User: The target is NADH-dependent phenylglyoxylate dehydrogenase subunit beta from Clostridia, possibly just one domain of it.

Target sequence: MAGEMSTLPGTLEVRYDLCTGCRACQVACAIQNEGLLWLEAARIRVLQVGPGPLDVPVYCHQCSDHPCVAACPPKVKALSCDPGSGVVKVDPALCLRSRGAKCRRCYQACPAGAINFHPATGLPLFCHLCDGHPACVTACGPGALSYISGSSFDSKVYARRPETMVDDLTLKIYGRFNAG

Starting minibinder: SIKELVERLKEKLSKEGGELIARKIAGIVYHASRGQKWALEKLRVYLKMFKRNGYSPEVISIVKELIEELA

Here is the predicted structure of the unmutated complex.
């Protein structure tokens, strides 16, 4: 039988001190997934947080326990984990949002607040790491994003919603607290 | 030159505990040097932040020069 879930899909890592907020990662992600420049359809997003110029890439941490999947209503079961890659997939025929519902359960369960909804279809968007070749990492000129393949640790432990990072990142990056 | 200004900023900020800020600004200067107007505006935000938080006159002067050179 298959061993433990030792095959993790890898994860992204962020150097917040190097992120400039340029959004090249969003552009690359949108082009990779939609074939056109459509920032609202990107899986990764860059948010400006807090009173200073703090830019935070918001991304899926590829959680091993898939809280987004567990949160999908039991009678719907529109989300599943691909057994080979560990990537979350959505069945558009089953997802309530394909019928106009305003369900947000997967987003609410995400520890990183990383799930976005497609602007045209309404469906939740999930990062698939571009099958091990993340376009967002390639596009990041400052080197703020990197990809760690085949990790033995669960990146979920670092997952935080961007609004909870403000004080820690401000102190780390600026040295002097800019509370204002 | 812009390169010289960035190096001076890195040296000065490293002595004031701002090495990570200097790295972020170096990336923003790169974007501004490629004509990205949002990056130039972000440098002006950094200038306000440095003034407001009592950074040294040398840091403030270097950032002002960067903005001037990139405008």
């Amino acid at each position: 039988m298959a061993g433990e879930m030792s095959t993790l899909p890898g994860t992204l890592e962020v150097r917040y001190d190097l992120c400039t907020g340029c959004r090249a990662c969003q552009v690359a992600c949108a082009i990779q997934n939609e074939g056109l420049l459509w920032l609202e359809a990107a899986r990764i997003r860059v948010l400006q947080v807090g009173p200073g110029p703090l830019d935070v890439p918001v991304y899926c941490h590829q959680c091993s326990d898939h809280p987004c999947v567990a949160a999908c209503p039991p009678k719907v079961k529109a989300l599943s984990c691909d057994p080979g890659s560990g990537v979350v997939k959505v069945d558009p025929a089953l997802c309530l949002r394909s019928r106009g519902a305003k369900c947000r359960r997967c987003y609410q369960a995400c520890p990183a607040g990383a799930i976005n909804f497609h602007p045209a279809t309404g469906l939740p968007l999930f990062c698939h790491l571009c099958d091990g070749h993340p376009a967002c990492v390639t596009a990041c000129g400052p080197g703020a994003l990197s990809y760690i393949s085949g990790s033995s640790f669960d990146s979920k432990v670092y997952a935080r919603r961007p609004e909870t990072m403000v004080d820690d990142l401000t102190l780390k990056i600026y040295g002097r607290f800019n509370a204002g | 030159s812009i390169k010289e200004l960035v190096e001076r900023l890195k040296e000065k900020l490293s002595k004031e505990g701002g090495e990570l800020i200097a790295r972020k600004i170096a990336g923003i200067v790169y974007h501004a040097s490629r004509g990205q107007k949002w990056a130039l505006e972000k440098l002006r935000v950094y200038l306000k932040m440095f003034k407001r938080n009592g950074y040294s006159p040398e840091v403030i002067s270097i950032v002002k020069e960067l903005i001037e050179e990139l405008a």

All structures and outcomes here are computed rather than measured, with each effect judged by comparing predicted interfaces.

What do the binder edits E16→I, L20→V and Y55→F do?

Advisor: Together they are expected to hurt, so the starting design remains the reference. Binder L20, in helix 2, rests against target D17, K172 and I173, while loop residue Y55 hydrogen-bonds to the backbone of target Y174. Valine has less reach and phenylalanine lacks the hydroxyl. Binder E16, in helix 1, only grazes target R176. The candidate has no reliable pose, and no single edit can be blamed.

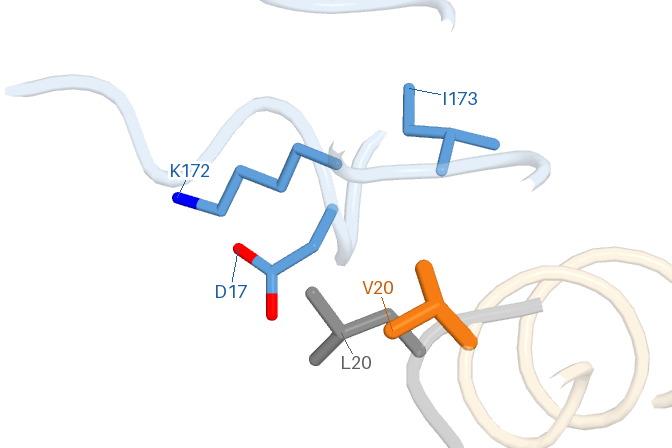
Binder edit L20→V, with the old side chain gray, the new one orange and target D17, K172 and I173 blue. Only one of the repeated predictions is pictured each time, with dashes for its possible hydrogen bonds; the text goes by what most predictions agree on, which may be fewer bonds.

User: What about H31→N?

Advisor: It underperforms in silico. Binder H31, in helix 2, hydrogen-bonds to target T20 and lies against T20 and C22. Asparagine can also form hydrogen bonds, but the complex becomes uncertain, suggesting that the ring's reach or shape matters.

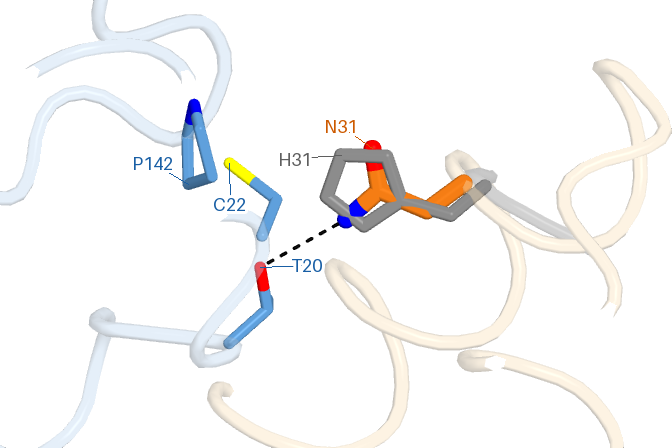
Binder edit H31→N with target T20, C22 and P142.

User: And G18→A with G27→N?

Advisor: This pair is expected to help and becomes the reference. Binder G18, in a loop, has no stable contact, whereas alanine's methyl group meets target Y174. In helix 2, glycine 27 skims target T20, and asparagine lightly touches L18, T20 and P142. Binder K24 also gains a salt bridge to target D55, though a few contacts elsewhere disappear. Filling space left by glycine may contribute, but the edits are not separated.

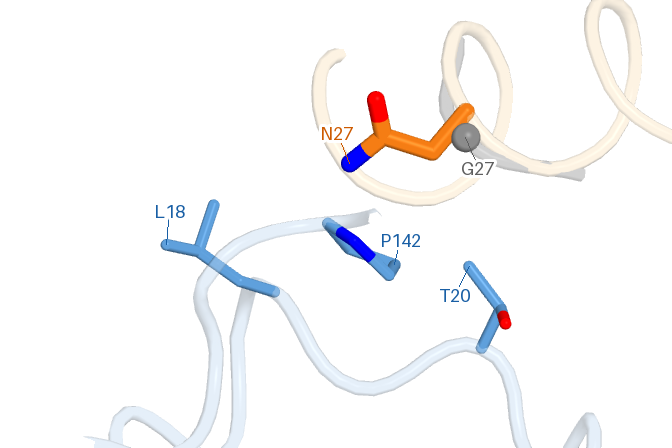
Binder edit G27→N with target L18, T20 and P142.

User: How does I21→Y fare?

Advisor: It underperforms by a wide margin in silico. Binder I21, in helix 2, nestles against target I173 and Y174 and shares a backbone hydrogen bond with I173. With tyrosine, the binder cannot be placed confidently. The larger ring may be hard to accommodate among these neighbors.

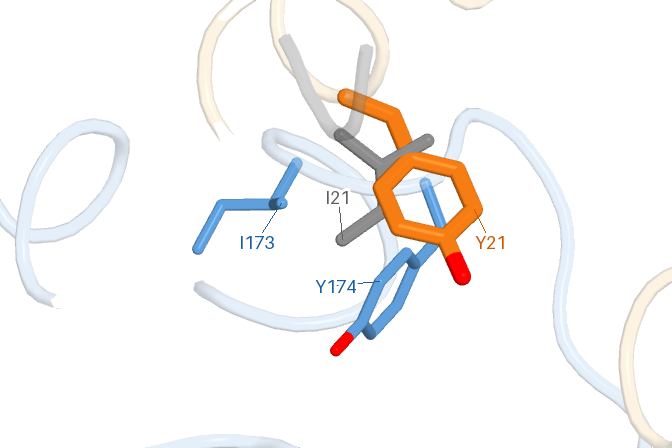
Binder edit I21→Y with target I173 and Y174.

User: What happens with R23→H, Y46→H and N53→L?

Advisor: The candidate outperforms the reference in silico, and all three edits carry forward. Binder R23, in helix 2, sits near target R15, another positive charge. Histidine is mostly neutral, hydrogen-bonds to target D17 and contacts L18, plausibly replacing repulsion with attraction.

In helix 3, binder H46 keeps the tyrosine's contacts with target P53 and Y174 and adds a hydrogen bond to Y174. Binder N53 contacts target N178 and bonds to the A179 backbone, while leucine instead lies against Y174 and R176, whose ring and long chain can suit a nonpolar partner. Binder N27 also gains a hydrogen bond to the backbone of target L18. The credit belongs to the set.

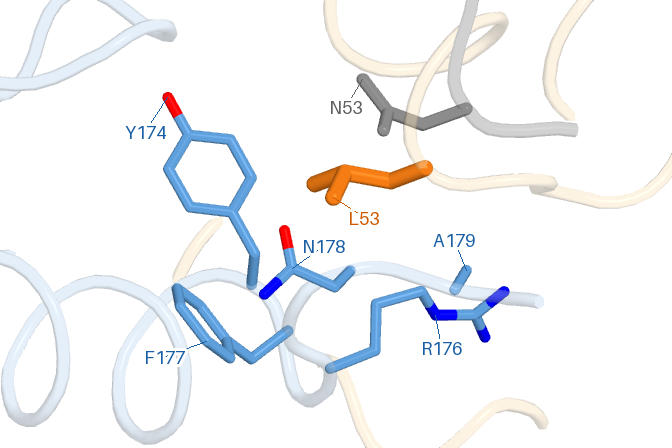
Binder edit N53→L with target Y174, R176, N178 and A179.

User: What about G17→H, H23→Y and G54→E?

Advisor: They are expected to hurt badly. Tyrosine at binder position 23 loses the hydrogen bond to target D17 and only brushes L18 and P142. In the binder's loops, E54 lacks glycine's backbone bond to target R176, and H17 merely trades a faint contact with target G175 for one with F177. Binder E16 also loses its salt bridge and backbone bond to R176. These losses may outweigh the few new contacts.

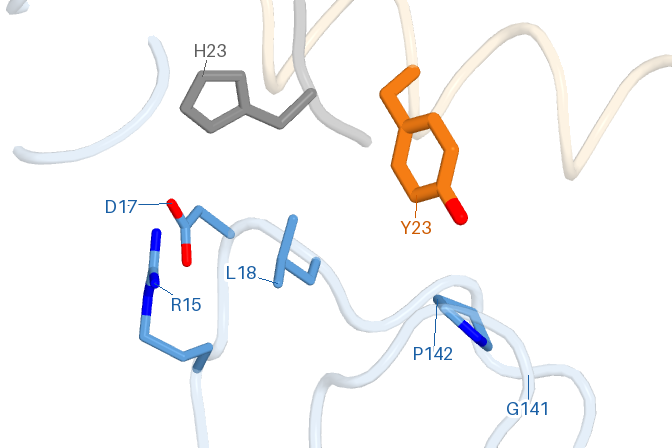
Binder edit H23→Y with target D17, L18 and P142.

User: And W38→Y?

Advisor: In silico, it underperforms severely. Binder W38, in helix 3, leans on target C22. Tyrosine keeps that contact and adds a hydrogen bond to T20, but binder E16, H23 and K24 each lose a hydrogen bond. Tryptophan's broader ring may help seat the whole binder, which one new bond cannot make up for.

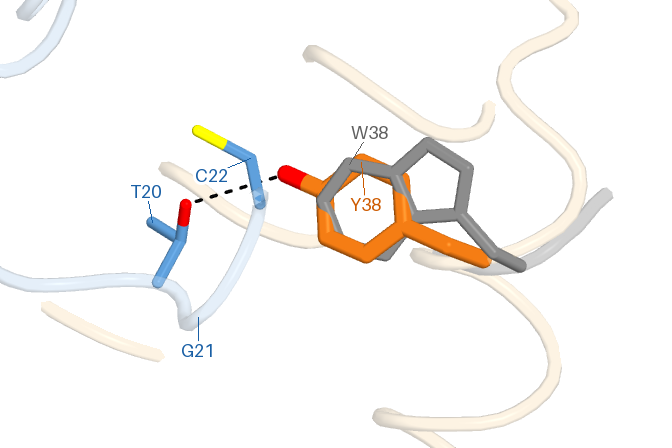
Binder edit W38→Y with target T20, G21 and C22.

User: How do E16→A and K42→R do?

Advisor: The pair is expected to hurt greatly, and no dependable pose emerges. Alanine cannot make binder E16's salt bridge to target R176. Binder K42, in helix 3, pairs with target D55 and hydrogen-bonds to the T20 backbone. Arginine keeps the charge, but its wider tip may fit poorly. Either edit could be responsible.

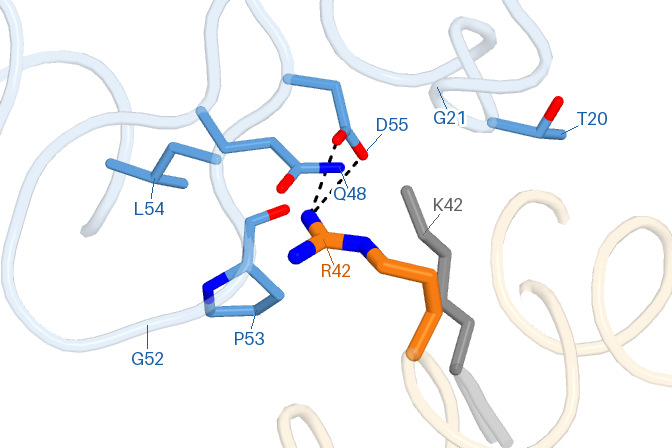
Binder edit K42→R with target T20 and D55.

User: What about E16→H with L53→M?

Advisor: This candidate strongly underperforms in silico. Binder H16 gives up the salt bridge and backbone bond to target R176, only grazing F177 and G180. Binder M53 stays on target Y174 but swaps R176 for G175. Both edits therefore lose contact with R176, a possible cause, and binder H23 and K24 lose hydrogen bonds too.

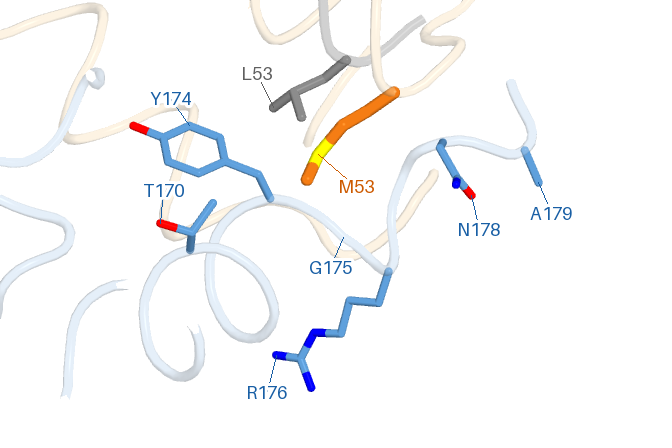
Binder edit L53→M with target Y174, G175 and R176.

User: And K42→L?

Advisor: It is expected to hurt a great deal, leaving the binder's position unresolved. Leucine can form neither lysine's salt bridge to target D55 nor its hydrogen bond to the T20 backbone. This site appears to need the charged amine.

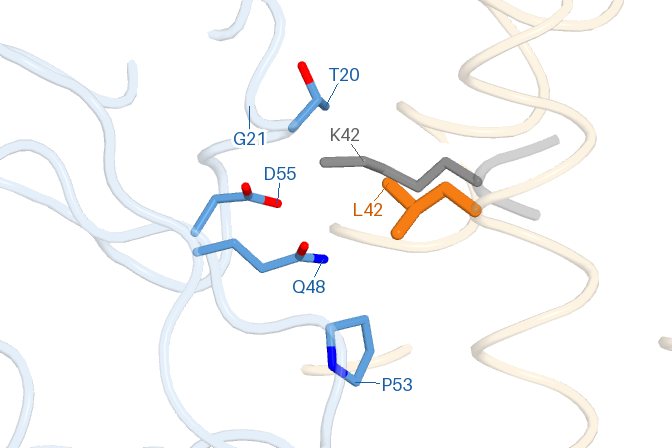
Binder edit K42→L with target T20 and D55.

User: What does I21→Y do in the current reference?

Advisor: Here it is expected to help, and it joins the reference. Binder Y21 keeps the backbone bond to target I173 and the contact with Y174, but no longer packs against I173. A few other contacts vanish, so the contacts do not explain the gain. Since the earlier attempt, the binder has acquired H23, H46 and L53, showing that an edit's predicted effect can reverse with its background.

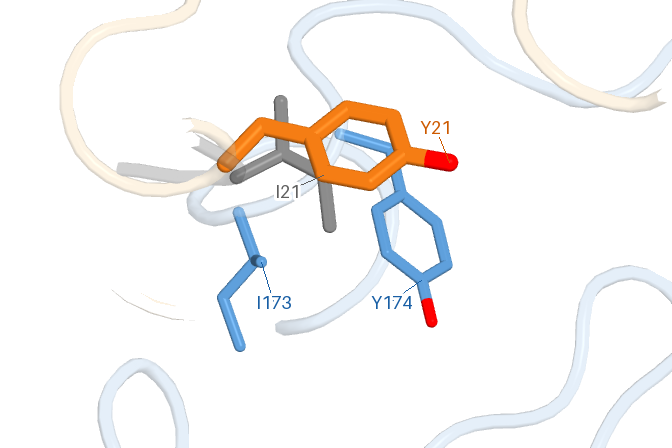
Binder edit I21→Y with target I173 and Y174.

User: What about H23→W, N27→I and H31→N?

Advisor: The trio underperforms heavily in silico, with no trustworthy pose. Each replaces a hydrogen-bonding residue in helix 2: binder H23 bonds to target D17, N27 to the L18 backbone, and H31 to T20. Isoleucine's side chain cannot hydrogen-bond, and the other replacements change the geometry. H31→N is unfavorable alone in the starting design, but its share here is unknown.

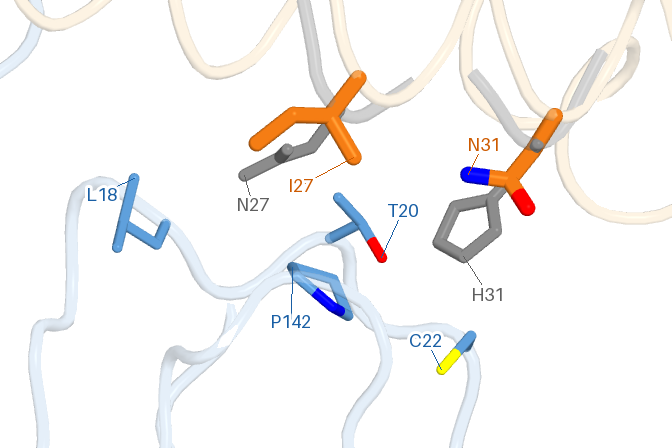
Binder edits N27→I and H31→N with target L18, T20, C22 and P142.

User: And K24→W?

Advisor: This edit is expected to hurt sharply. Binder K24, in helix 2, hydrogen-bonds to the backbones of target Y16, D17 and C19, forms a salt bridge with D55 and touches Y174. A bulky, neutral ring probably cannot replace an amine serving several partners, and the predicted complex is no longer reliable.

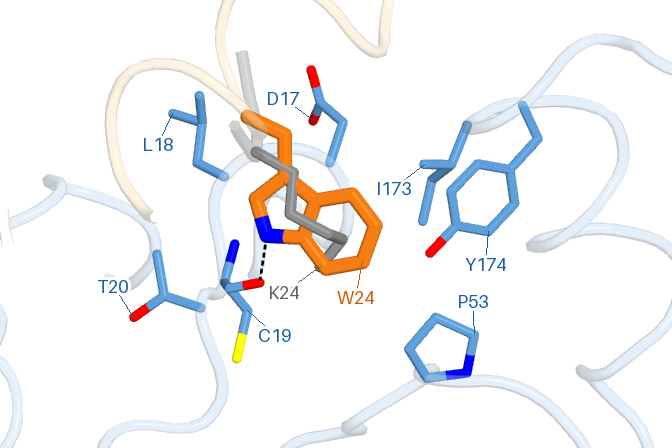
Binder edit K24→W with target D17, C19, T20 and Y174.

User: How do Y21→V, H23→N and G54→W fare?

Advisor: They perform about evenly with the reference in silico and are not kept. Binder V21 retains the backbone bond to target I173 and contacts I173 and Y174. Binder N23 reproduces histidine's contacts with target D17 and L18, suggesting that a compact polar group suffices. Binder W54 loses the backbone bond to target R176, while H46 gains a bond to Y174. Gains and losses could be cancelling.

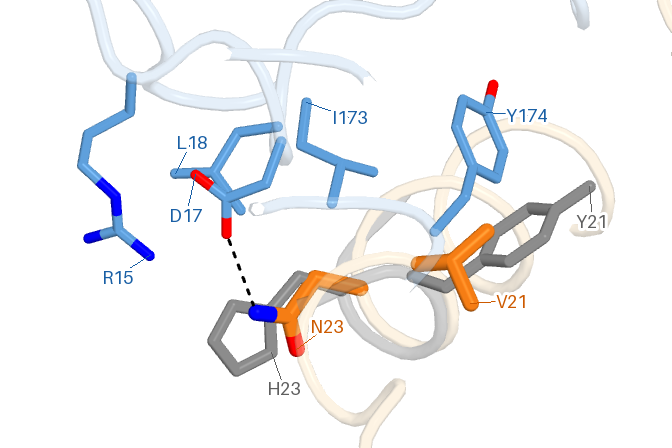
Binder edits H23→N and Y21→V with target D17, L18, I173 and Y174.

User: What about V45→Q?

Advisor: It underperforms markedly in silico. Binder V45, in helix 3, has no persistent target contact. Glutamine reaches target P53 and some packing appears elsewhere, but neighboring binder K42 loses its hydrogen bond to the backbone of target T20. The longer polar side chain may disturb that anchor.

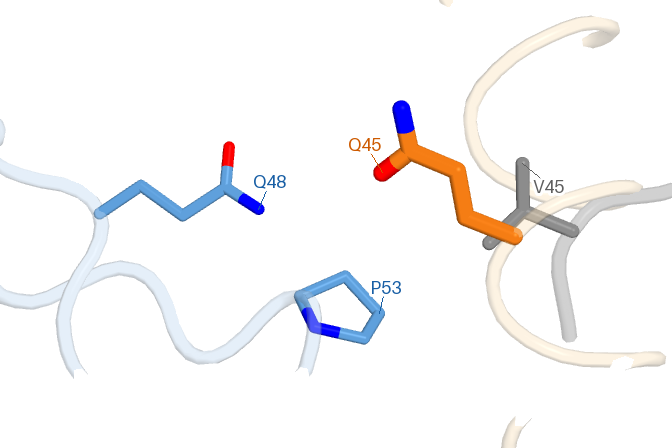
Binder edit V45→Q with target Q48 and P53.

User: And Y30→W?

Advisor: It outperforms the reference by a large margin in silico and takes its place. Binder Y30, in helix 2, makes no lasting contact, whereas tryptophan reaches target G141. Glycine leaves its backbone accessible, which may suit a broad, flat ring. Binder Y21 and K24 also gain contact with target I173, and binder H23 packs against D17, suggesting a better seated helix.

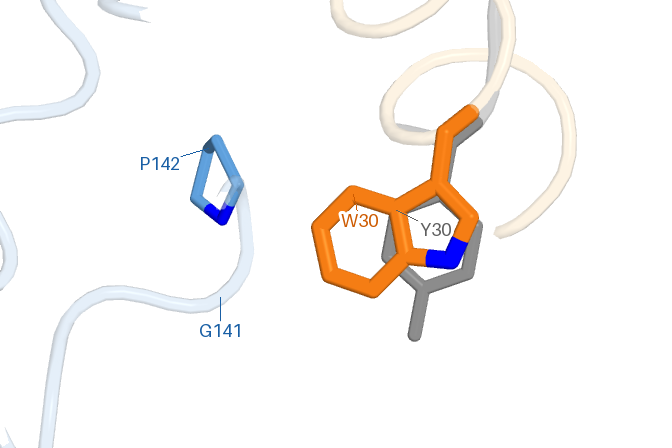
Binder edit Y30→W with target G141 and P142.

User: What do L20→P and V45→Q do together?

Advisor: They are expected to hurt, so the reference stands. Binder P20 keeps leucine's contact with target D17 but loses K172, and proline can strain a helix. Binder Q45 exchanges a light touch on target G52 for equally light ones on Q48 and P53. The glutamine is unfavorable alone in the previous reference, so proline's own effect is unclear.

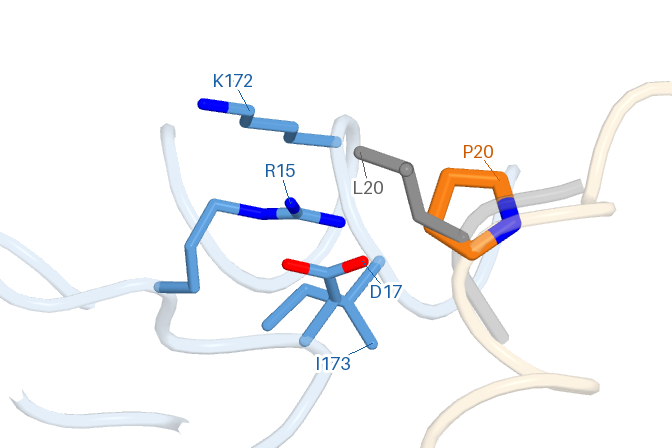
Binder edit L20→P with target D17, K172 and I173.

User: Which design is best overall, and what does this target want?

Advisor: The best carries G18→A, I21→Y, R23→H, G27→N, Y30→W, Y46→H and N53→L. It far outperforms the start in silico and has a confidently predicted interface, though real binding is unknown.

Its sequence: SIKELVERLKEKLSKEGAELYAHKIANIVWHASRGQKWALEKLRVHLKMFKRLGYSPEVISIVKELIEELA

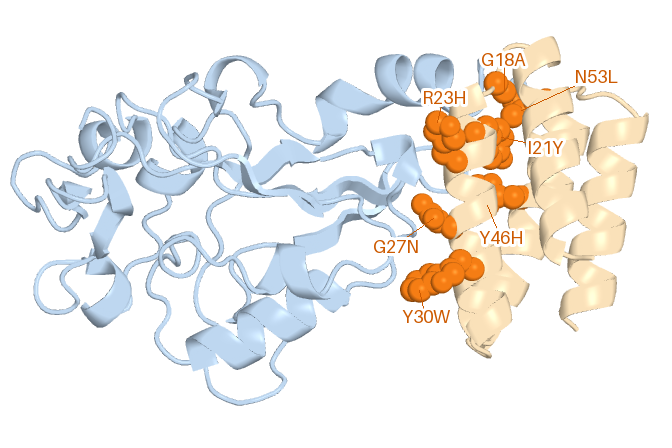
The whole final complex, with the target pale blue, the binder pale orange and side chains that differ from the start as orange spheres.

The predictions favor lysines at binder positions 24 and 42, pairing with target D55 and bonding to the backbones of target Y16, C19 and T20. Along helix 2, they favor polar partners: histidine or perhaps asparagine at 23 for target D17, asparagine at 27 for the L18 backbone, and histidine at 31 for T20. Tryptophans suit binder positions 30 and 38, against target G141 and C22.

Around target K172 to R176, the favored binder offers L20, Y21, H46, M49, L53 and Y55 for packing, with Y55 also bonding to the Y174 backbone. Support for these comes mostly from contacts and combined edits, and the benefit of Y21 depends on its background.

The predictions argue against neutral replacements for either lysine, smaller side chains at 31 or 38, and glutamine at 45. More tentatively, they disfavor a positive charge or large aromatic at 23 and the loss of glutamate at 16. An added contact is a poor trade when established hydrogen bonds to target residues 16 to 20 disappear with it.